Nanobody variants against a CopY family transcriptional regulator

The target is a CopY family transcriptional regulator.

Target sequence: MRRLGELEAEIMDRLWAWRRPTTVREIVDDINEHRPVAYTTVMTVASILYNKGWLLRAKEGRAWVYSPVRSREEYTAALMEDALGTSEDRSAALTHFVEQMGPEEVSALRKALRTAGRRTKA

Starting nanobody sequence: ELQLVESGGGLVQAGGSLTVSCAASGFTLSTYSSGWSRQAPGKERELVAYIYTDGSTLYEDTVKGRFTISRDNAKNTLYLQMNSLKPEDTAMYYCARPNLIKAGSFYWGQGTQVTVSG

In silico complex, binder last:
Amino acid sequence: MRRLGELEAEIMDRLWAWRRPTTVREIVDDINEHRPVAYTTVMTVASILYNKGWLLRAKEGRAWVYSPVRSREEYTAALMEDALGTSEDRSAALTHFVEQMGPEEVSALRKALRTAGRRTKA
Amino acid sequence: ELQLVESGGGLVQAGGSLTVSCAASGFTLSTYSSGWSRQAPGKERELVAYIYTDGSTLYEDTVKGRFTISRDNAKNTLYLQMNSLKPEDTAMYYCARPNLIKAGSFYWGQGTQVTVSG
């Protein structure tokens, strides 16, 4: 899973936080509260994200509304798998990762392992 | 071993209702986003409805208010309730789940045919 570029991340962060179908105008207006960005620039990047399968879109009246294909958690999981794949010793990498977890994270991991059954990346 | 199997399609008169189902196996449906697309003859596949892990939904404009996506976690099954059906709703209906590894890729079912006669 590739990491997001700066504007890609700004778009995705808003879609993930807002949890609703969203127009390019809404995204542009919110980014412009912090830095100037052109409508056409955001529209172009949103279209690229759609064409690459990162976004769903639908028509509401005359405007496109966008939503993520993946949740933030699904994206995070893909990044974690990519990172683990760079290790020569995955068991050692996982041990280091778990050693740095706090009690709440360890509890969540145990629950996830009981629920998940297995990983299916063959 | 990951499988999506649609069922419940058929012939229905305009104005009628139909529910299509998608039985998922090899993964826990409720921990993934998923949805329904449809493809009419000679047309491109289009999104119909989508549901996220938190239960929020997205609908294509022409089906809003008529179609409802839902899932039954105990049965590991995704549903599409279709009301007030129109002849233009005639299509093969597919359920889908995103592939987390290959961006832009989905796991698809084989589809179930819905035919609306007027």

All structures and binding outcomes described here are computed predictions, not measurements.

Trial 1 makes the replacement p.Gly104Leu in CDR3 of the nanobody (numbering is sequential along each chain). In the starting design, the first parent, Gly104 only grazes target Lys52, Gly53 and Arg70. Given p.Gly104Leu, the variant is expected to fall short of the parent in binding the target. No reliable binding pose emerges. The loop may lack room for leucine, or may need a backbone shape that glycine adopts more easily.

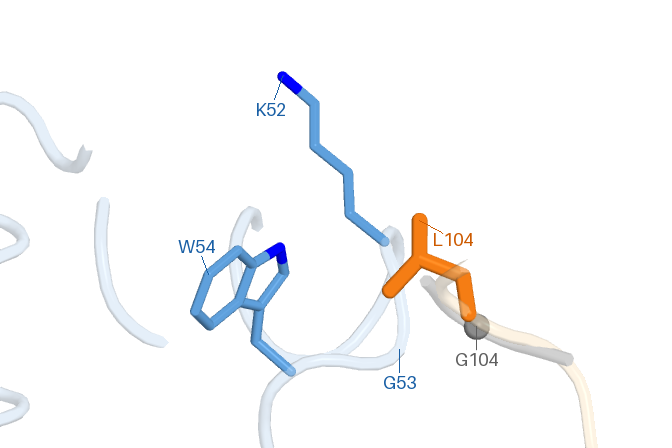
The p.Gly104Leu variant is laid onto the parent's pose, with the old residue gray, the new one orange and target Lys52, Gly53 and Trp54 blue. These views use one predicted model apiece and draw its polar contacts as dashes; the text follows the consensus of the predictions, so the two can differ.

Trial 2 tests p.Thr31Ile in CDR1, where Thr31 makes marginal contact with target Glu74. The p.Thr31Ile mutant is predicted to bind the target more avidly than the parent, and it becomes the new parent. Ile31 is just as peripheral to Glu74, but binder Leu100 gains a backbone hydrogen bond to target Arg70. The benefit may therefore be indirect, through a small shift in how CDR3 sits.

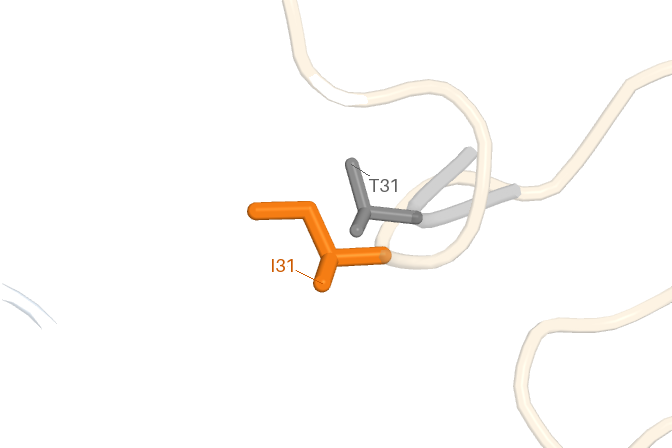
The p.Thr31Ile site is shown, with no target residue near enough to draw.

Trial 3 introduces p.Ser33Gly in CDR1. Ser33 hydrogen-bonds to target Glu74 through both its backbone and its hydroxyl. Should p.Ser33Gly be made, recognition of the target is predicted to deteriorate sharply. The variant cannot be placed on the target with confidence. Glycine has no hydroxyl to offer the carboxylate and also loosens the backbone, and either effect could account for the loss.

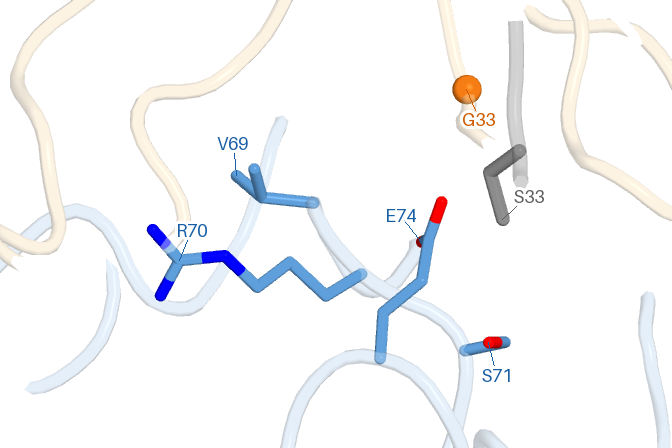
The p.Ser33Gly site is shown with target Val69, Arg70, Ser71 and Glu74.

Trial 4 examines p.Ala103Pro in CDR3, where Ala103 lightly brushes target Lys52, Trp54 and Arg70. With p.Ala103Pro applied, predicted binding to the target is roughly maintained. Pro103 rests against target Met1, a contact with the chain terminus that seems to add little. The position apparently tolerates a rigid ring, but the replacement is not carried forward.

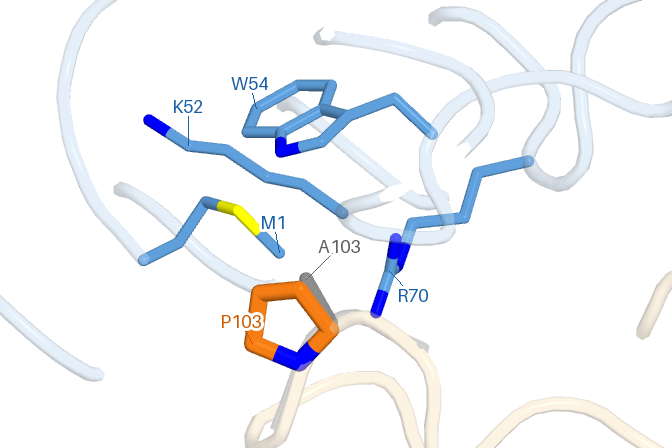
The p.Ala103Pro site is shown with target Met1, Lys52, Trp54 and Arg70.

Trial 5 makes p.Thr28Ser in CDR1, where Thr28 hydrogen-bonds to target Arg119. In the event of p.Thr28Ser, affinity for the target is expected to decrease. Ser28 keeps a hydroxyl, yet it loses the bond and scarcely reaches Arg119. The methyl group of threonine probably helps hold the hydroxyl in a useful orientation.

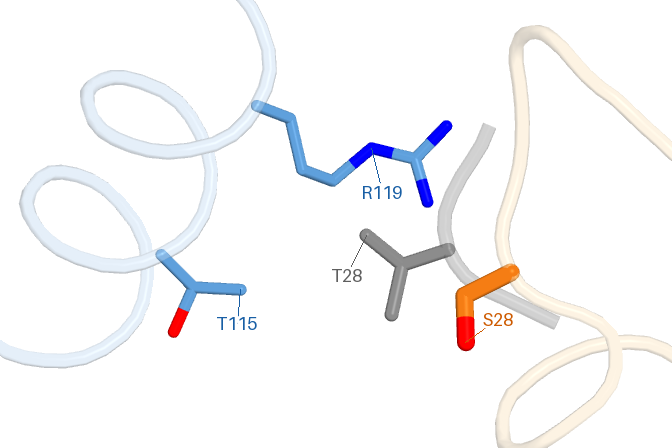
The p.Thr28Ser site is shown with target Thr115 and Arg119.

Trial 6 tests the neighboring CDR1 replacement p.Phe27Ile. Phe27 has only slight contact with target Arg119. Given p.Phe27Ile, the variant is expected to trail the parent in binding the target. Ile27 stays at the fringe of Arg119, and binder Gly26 gains a backbone hydrogen bond to that residue, so the contacts do not explain the decline. The phenyl ring may support the shape of CDR1 from within.

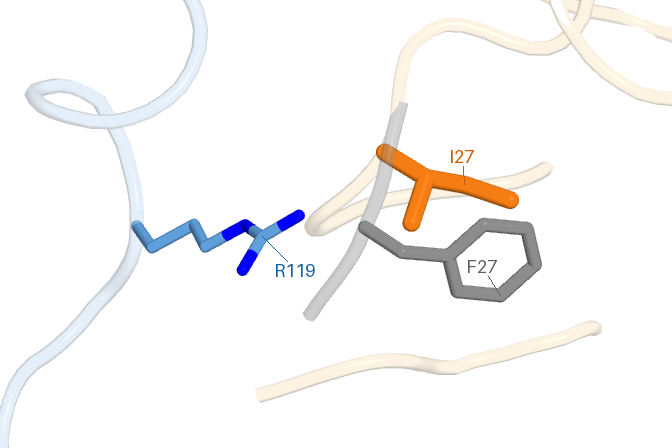
The p.Phe27Ile site is shown with target Arg119.

Trial 7 introduces p.Ser33Tyr at the CDR1 serine whose backbone and side chain bond to target Glu74. The p.Ser33Tyr mutant is predicted to bind the target far less avidly than the parent. No dependable arrangement of the complex is found. Tyrosine retains a hydroxyl but carries it at the end of a large ring, probably too far out to reproduce the serine's bond.

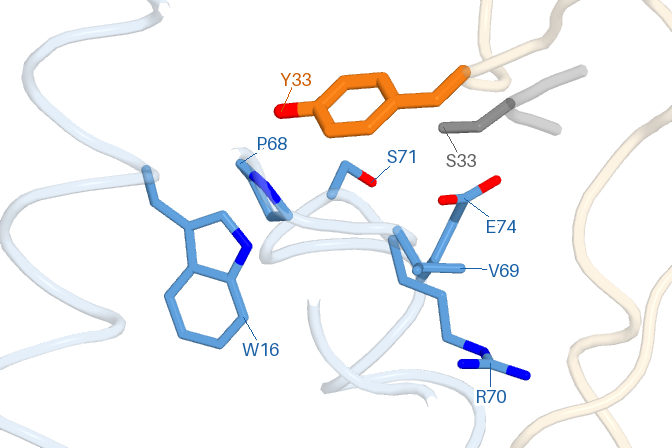
The p.Ser33Tyr site is shown with target Trp16, Pro68, Val69, Arg70, Ser71 and Glu74.

Trial 8 examines p.Tyr50Phe in CDR2. Tyr50 lies against target Leu56 and Val69 and hydrogen-bonds to the Val69 backbone. Should p.Tyr50Phe be made, recognition of the target is expected to deteriorate severely. The variant's position on the target becomes uncertain. Because phenylalanine lacks only the hydroxyl, the bond to the target backbone is likely to be central here, and a hydrophobic ring alone seems insufficient.

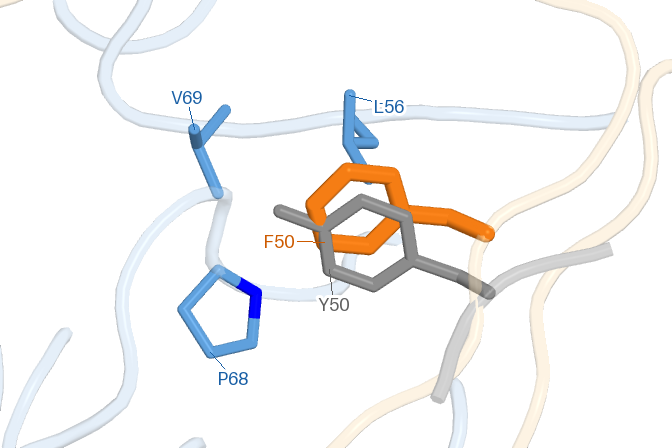
The p.Tyr50Phe site is shown with target Leu56, Pro68 and Val69.

Trial 9 makes p.Leu58Phe in CDR2, where Leu58 sits against target Pro21 and Leu56. With p.Leu58Phe applied, predicted binding to the target is enhanced, and the replacement joins p.Thr31Ile in the parent. Phe58 keeps the leucine's contacts and extends to target Arg57, Ala58, Val65 and Ser67. Binder Tyr52 gains a hydrogen bond to target Ser67 and binder Asp61 meets target Lys59, although binder Leu100 loses its packing against target Arg70. The broad, flat ring probably covers the target's strands more fully than leucine can.

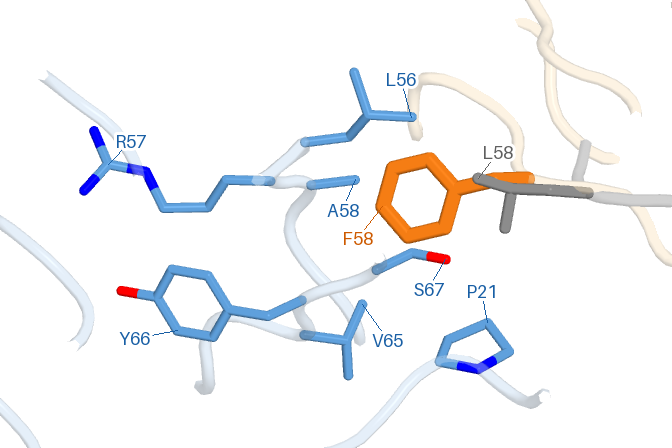
The p.Leu58Phe site is shown with target Pro21, Leu56, Arg57, Ala58, Val65, Tyr66 and Ser67.

Trial 10 tests p.Pro98Tyr in CDR3, where Pro98 only skims target Val69, Arg70 and Glu74. In the event of p.Pro98Tyr, affinity for the target is predicted to decrease. Tyr98 presses against Val69 and Arg70, but binder Asn99 and Leu100 lose their backbone hydrogen bonds to Arg70, and binder Phe58 loses contact with target Val65. Exchanging the rigid proline for a bulky residue probably displaces the loop, costing more than the new packing returns.

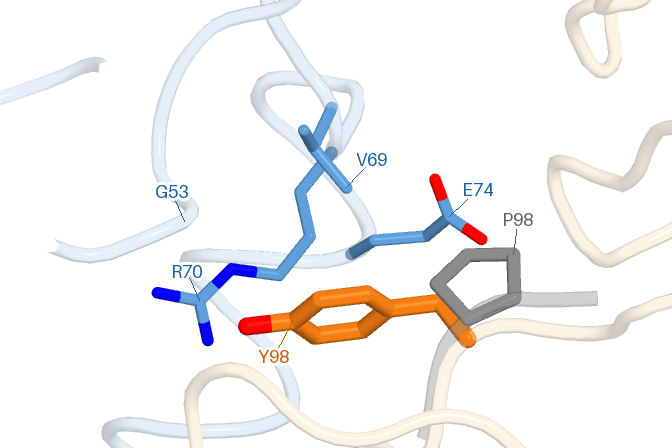
The p.Pro98Tyr site is shown with target Gly53, Val69, Arg70 and Glu74.

Trial 11 introduces p.Ser33Glu in CDR1, replacing the hydrogen-bond partner of target Glu74. Given p.Ser33Glu, the variant is expected to fall far short of the parent in binding the target. It adopts no trustworthy pose. A longer, negatively charged side chain would plausibly repel Glu74, and it cannot normally donate a hydrogen bond as serine does.

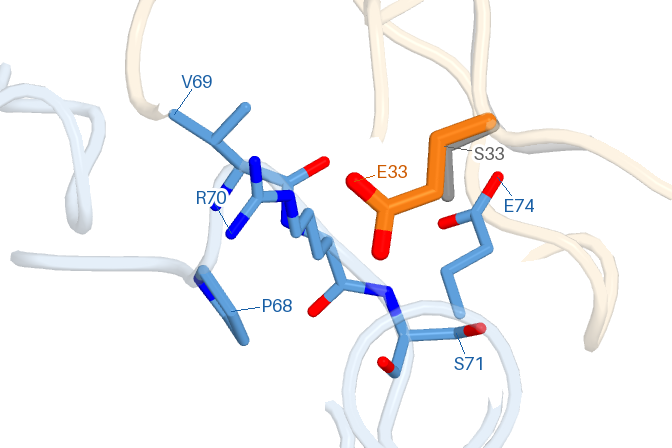
The p.Ser33Glu variant is laid onto the parent's pose beside target Pro68, Val69, Arg70, Ser71 and Glu74.

Trial 12 examines p.Ser33Asn at the same serine, opposite target Glu74. The p.Ser33Asn mutant is predicted to bind the target much less avidly than the parent. Its placement is too uncertain to assign contacts. Asparagine is neutral and can donate hydrogen bonds, so polarity alone appears inadequate, and the size and geometry of the donor probably matter too.

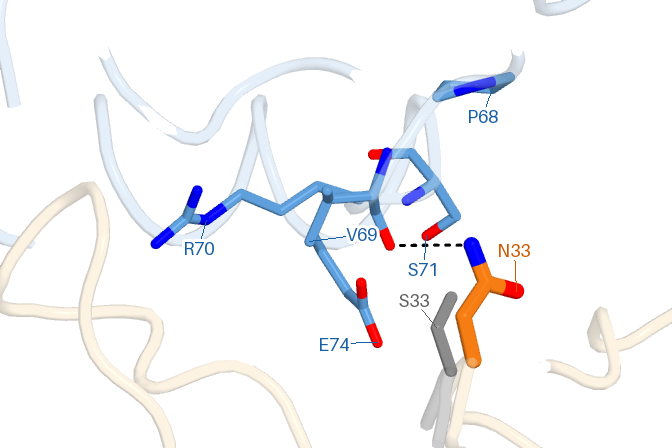
The p.Ser33Asn site is shown with target Pro68, Val69, Arg70, Ser71 and Glu74.

Trial 13 repeats p.Ser33Tyr, now in the parent carrying Phe58, where Ser33 still bonds to target Glu74. Should p.Ser33Tyr be made in this background, recognition of the target is predicted to deteriorate greatly. Again no convincing complex results. The wider CDR2 contact apparently cannot compensate for a bulky ring at this position.

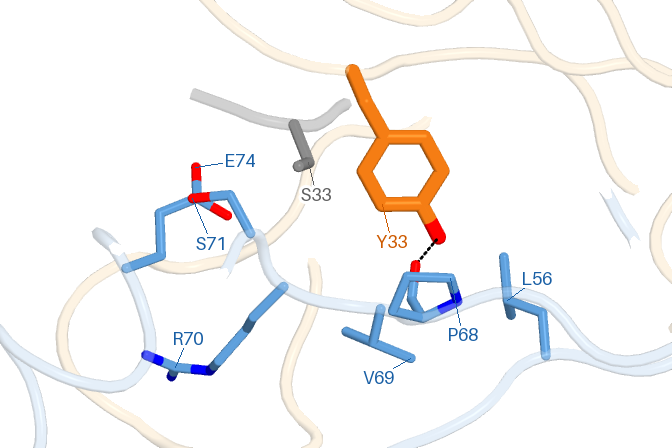
The p.Ser33Tyr site is shown with target Leu56, Pro68, Val69, Arg70, Ser71 and Glu74.

Trial 14 makes p.Tyr59His in CDR2, where Tyr59 has only a glancing contact with target Ala58. With p.Tyr59His applied, predicted binding to the target is strongly reduced. The variant has no well-defined pose, an effect that so small a contact does not explain. Tyr59 may instead brace the nanobody strand that presents the adjacent Phe58, a role the smaller, more polar histidine might fill poorly.

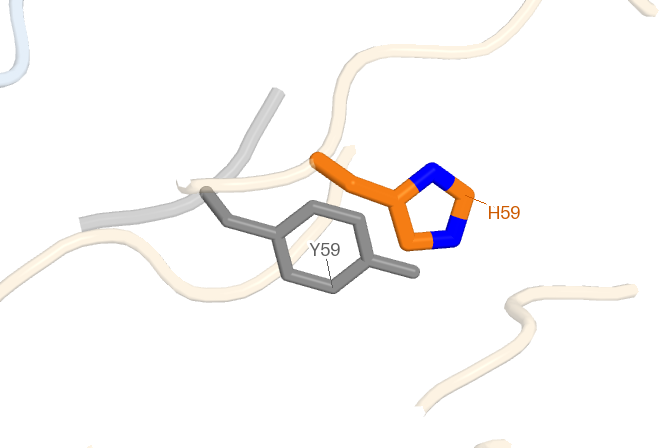
The p.Tyr59His site is shown, with no target residue near enough to draw.

Trial 15 tests p.Ser33Lys, placing a positive charge where the CDR1 serine bonds to target Glu74. In the event of p.Ser33Lys, affinity for the target is expected to decrease steeply. No credible binding mode appears, despite the complementary charge. Lysine is probably too long and flexible, consistent with a site that needs a short hydroxyl side chain, which none of the replacements tried here supplies.

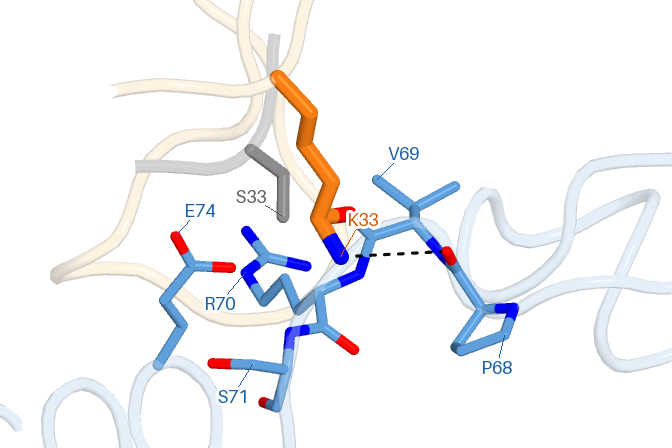
The p.Ser33Lys site is shown with target Pro68, Val69, Arg70, Ser71 and Glu74.

Trial 16 introduces p.Asp54Tyr in CDR2, where Asp54 forms a salt bridge with target Arg19. Given p.Asp54Tyr, the variant is expected to surpass the parent in binding the target, and the replacement is kept. Tyr54 gives up the salt bridge and lies against Arg19. Binder Ser56 gains a hydrogen bond to the Arg19 backbone, and binder Leu100 regains its packing against target Arg70. Aromatic rings pair well with arginine, and these contacts together probably outweigh a charge pair that water can compete for.

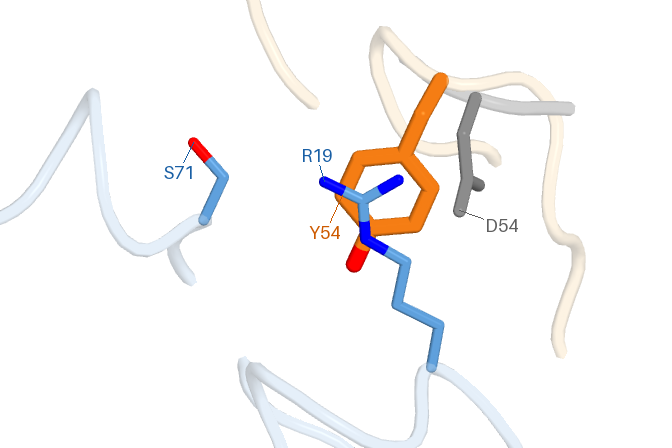
The p.Asp54Tyr site is shown with target Arg19 and Ser71.

The best design overall is p.Thr31Ile+p.Leu58Phe+p.Asp54Tyr. It is predicted to bind far better than the starting nanobody, and its interface is modelled with confidence.

Final nanobody sequence: ELQLVESGGGLVQAGGSLTVSCAASGFTLSIYSSGWSRQAPGKERELVAYIYTYGSTFYEDTVKGRFTISRDNAKNTLYLQMNSLKPEDTAMYYCARPNLIKAGSFYWGQGTQVTVSG

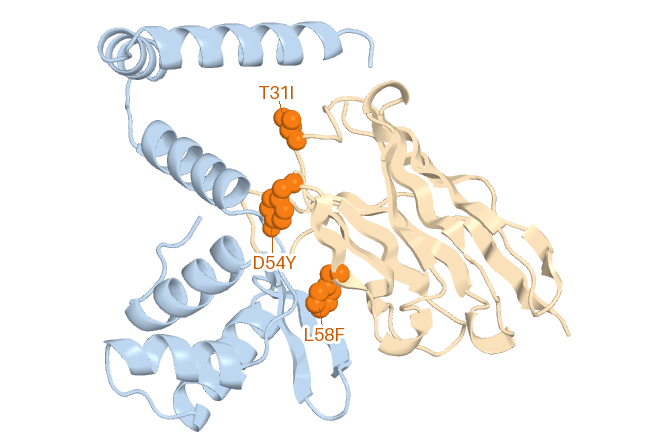
The whole final complex is shown with the target pale blue, the binder pale orange and the side chains of Ile31, Tyr54 and Phe58 as orange spheres.

The predictions favor a binder that combines precisely placed hydroxyl groups with an aromatic CDR2. The main polar anchors are binder Ser33, bonded to target Glu74, and binder Tyr50, bonded to the backbone of target Val69. Binder Thr28 adds a bond to target Arg119 that serine does not preserve. Phenylalanine is preferred to leucine at binder position 58, over target Pro21 and the strands around Leu56, and tyrosine is preferred to aspartate at position 54, against target Arg19. Isoleucine is favored over threonine at position 31, although it makes little direct contact.

In CDR3, the predictions favor keeping Pro98 and a loop shape that lets the Leu100 backbone bond to target Arg70. Other contacts in the final design are untested by replacement. They include binder Tyr52 with target Ser67 and Pro68, binder Lys64 in a salt bridge with target Glu60, and the hydrophobic binder residues Leu47, Ile101 and Phe106 against target Leu56, Ala78 and Val69, respectively.

The changes most strongly disfavored are glycine, tyrosine, glutamate, asparagine or lysine at binder position 33, loss of the Tyr50 hydroxyl, and histidine in place of Tyr59. Binder Phe27 and Gly104 are also best retained, since, like Tyr59, they appear to matter despite having little contact with the target.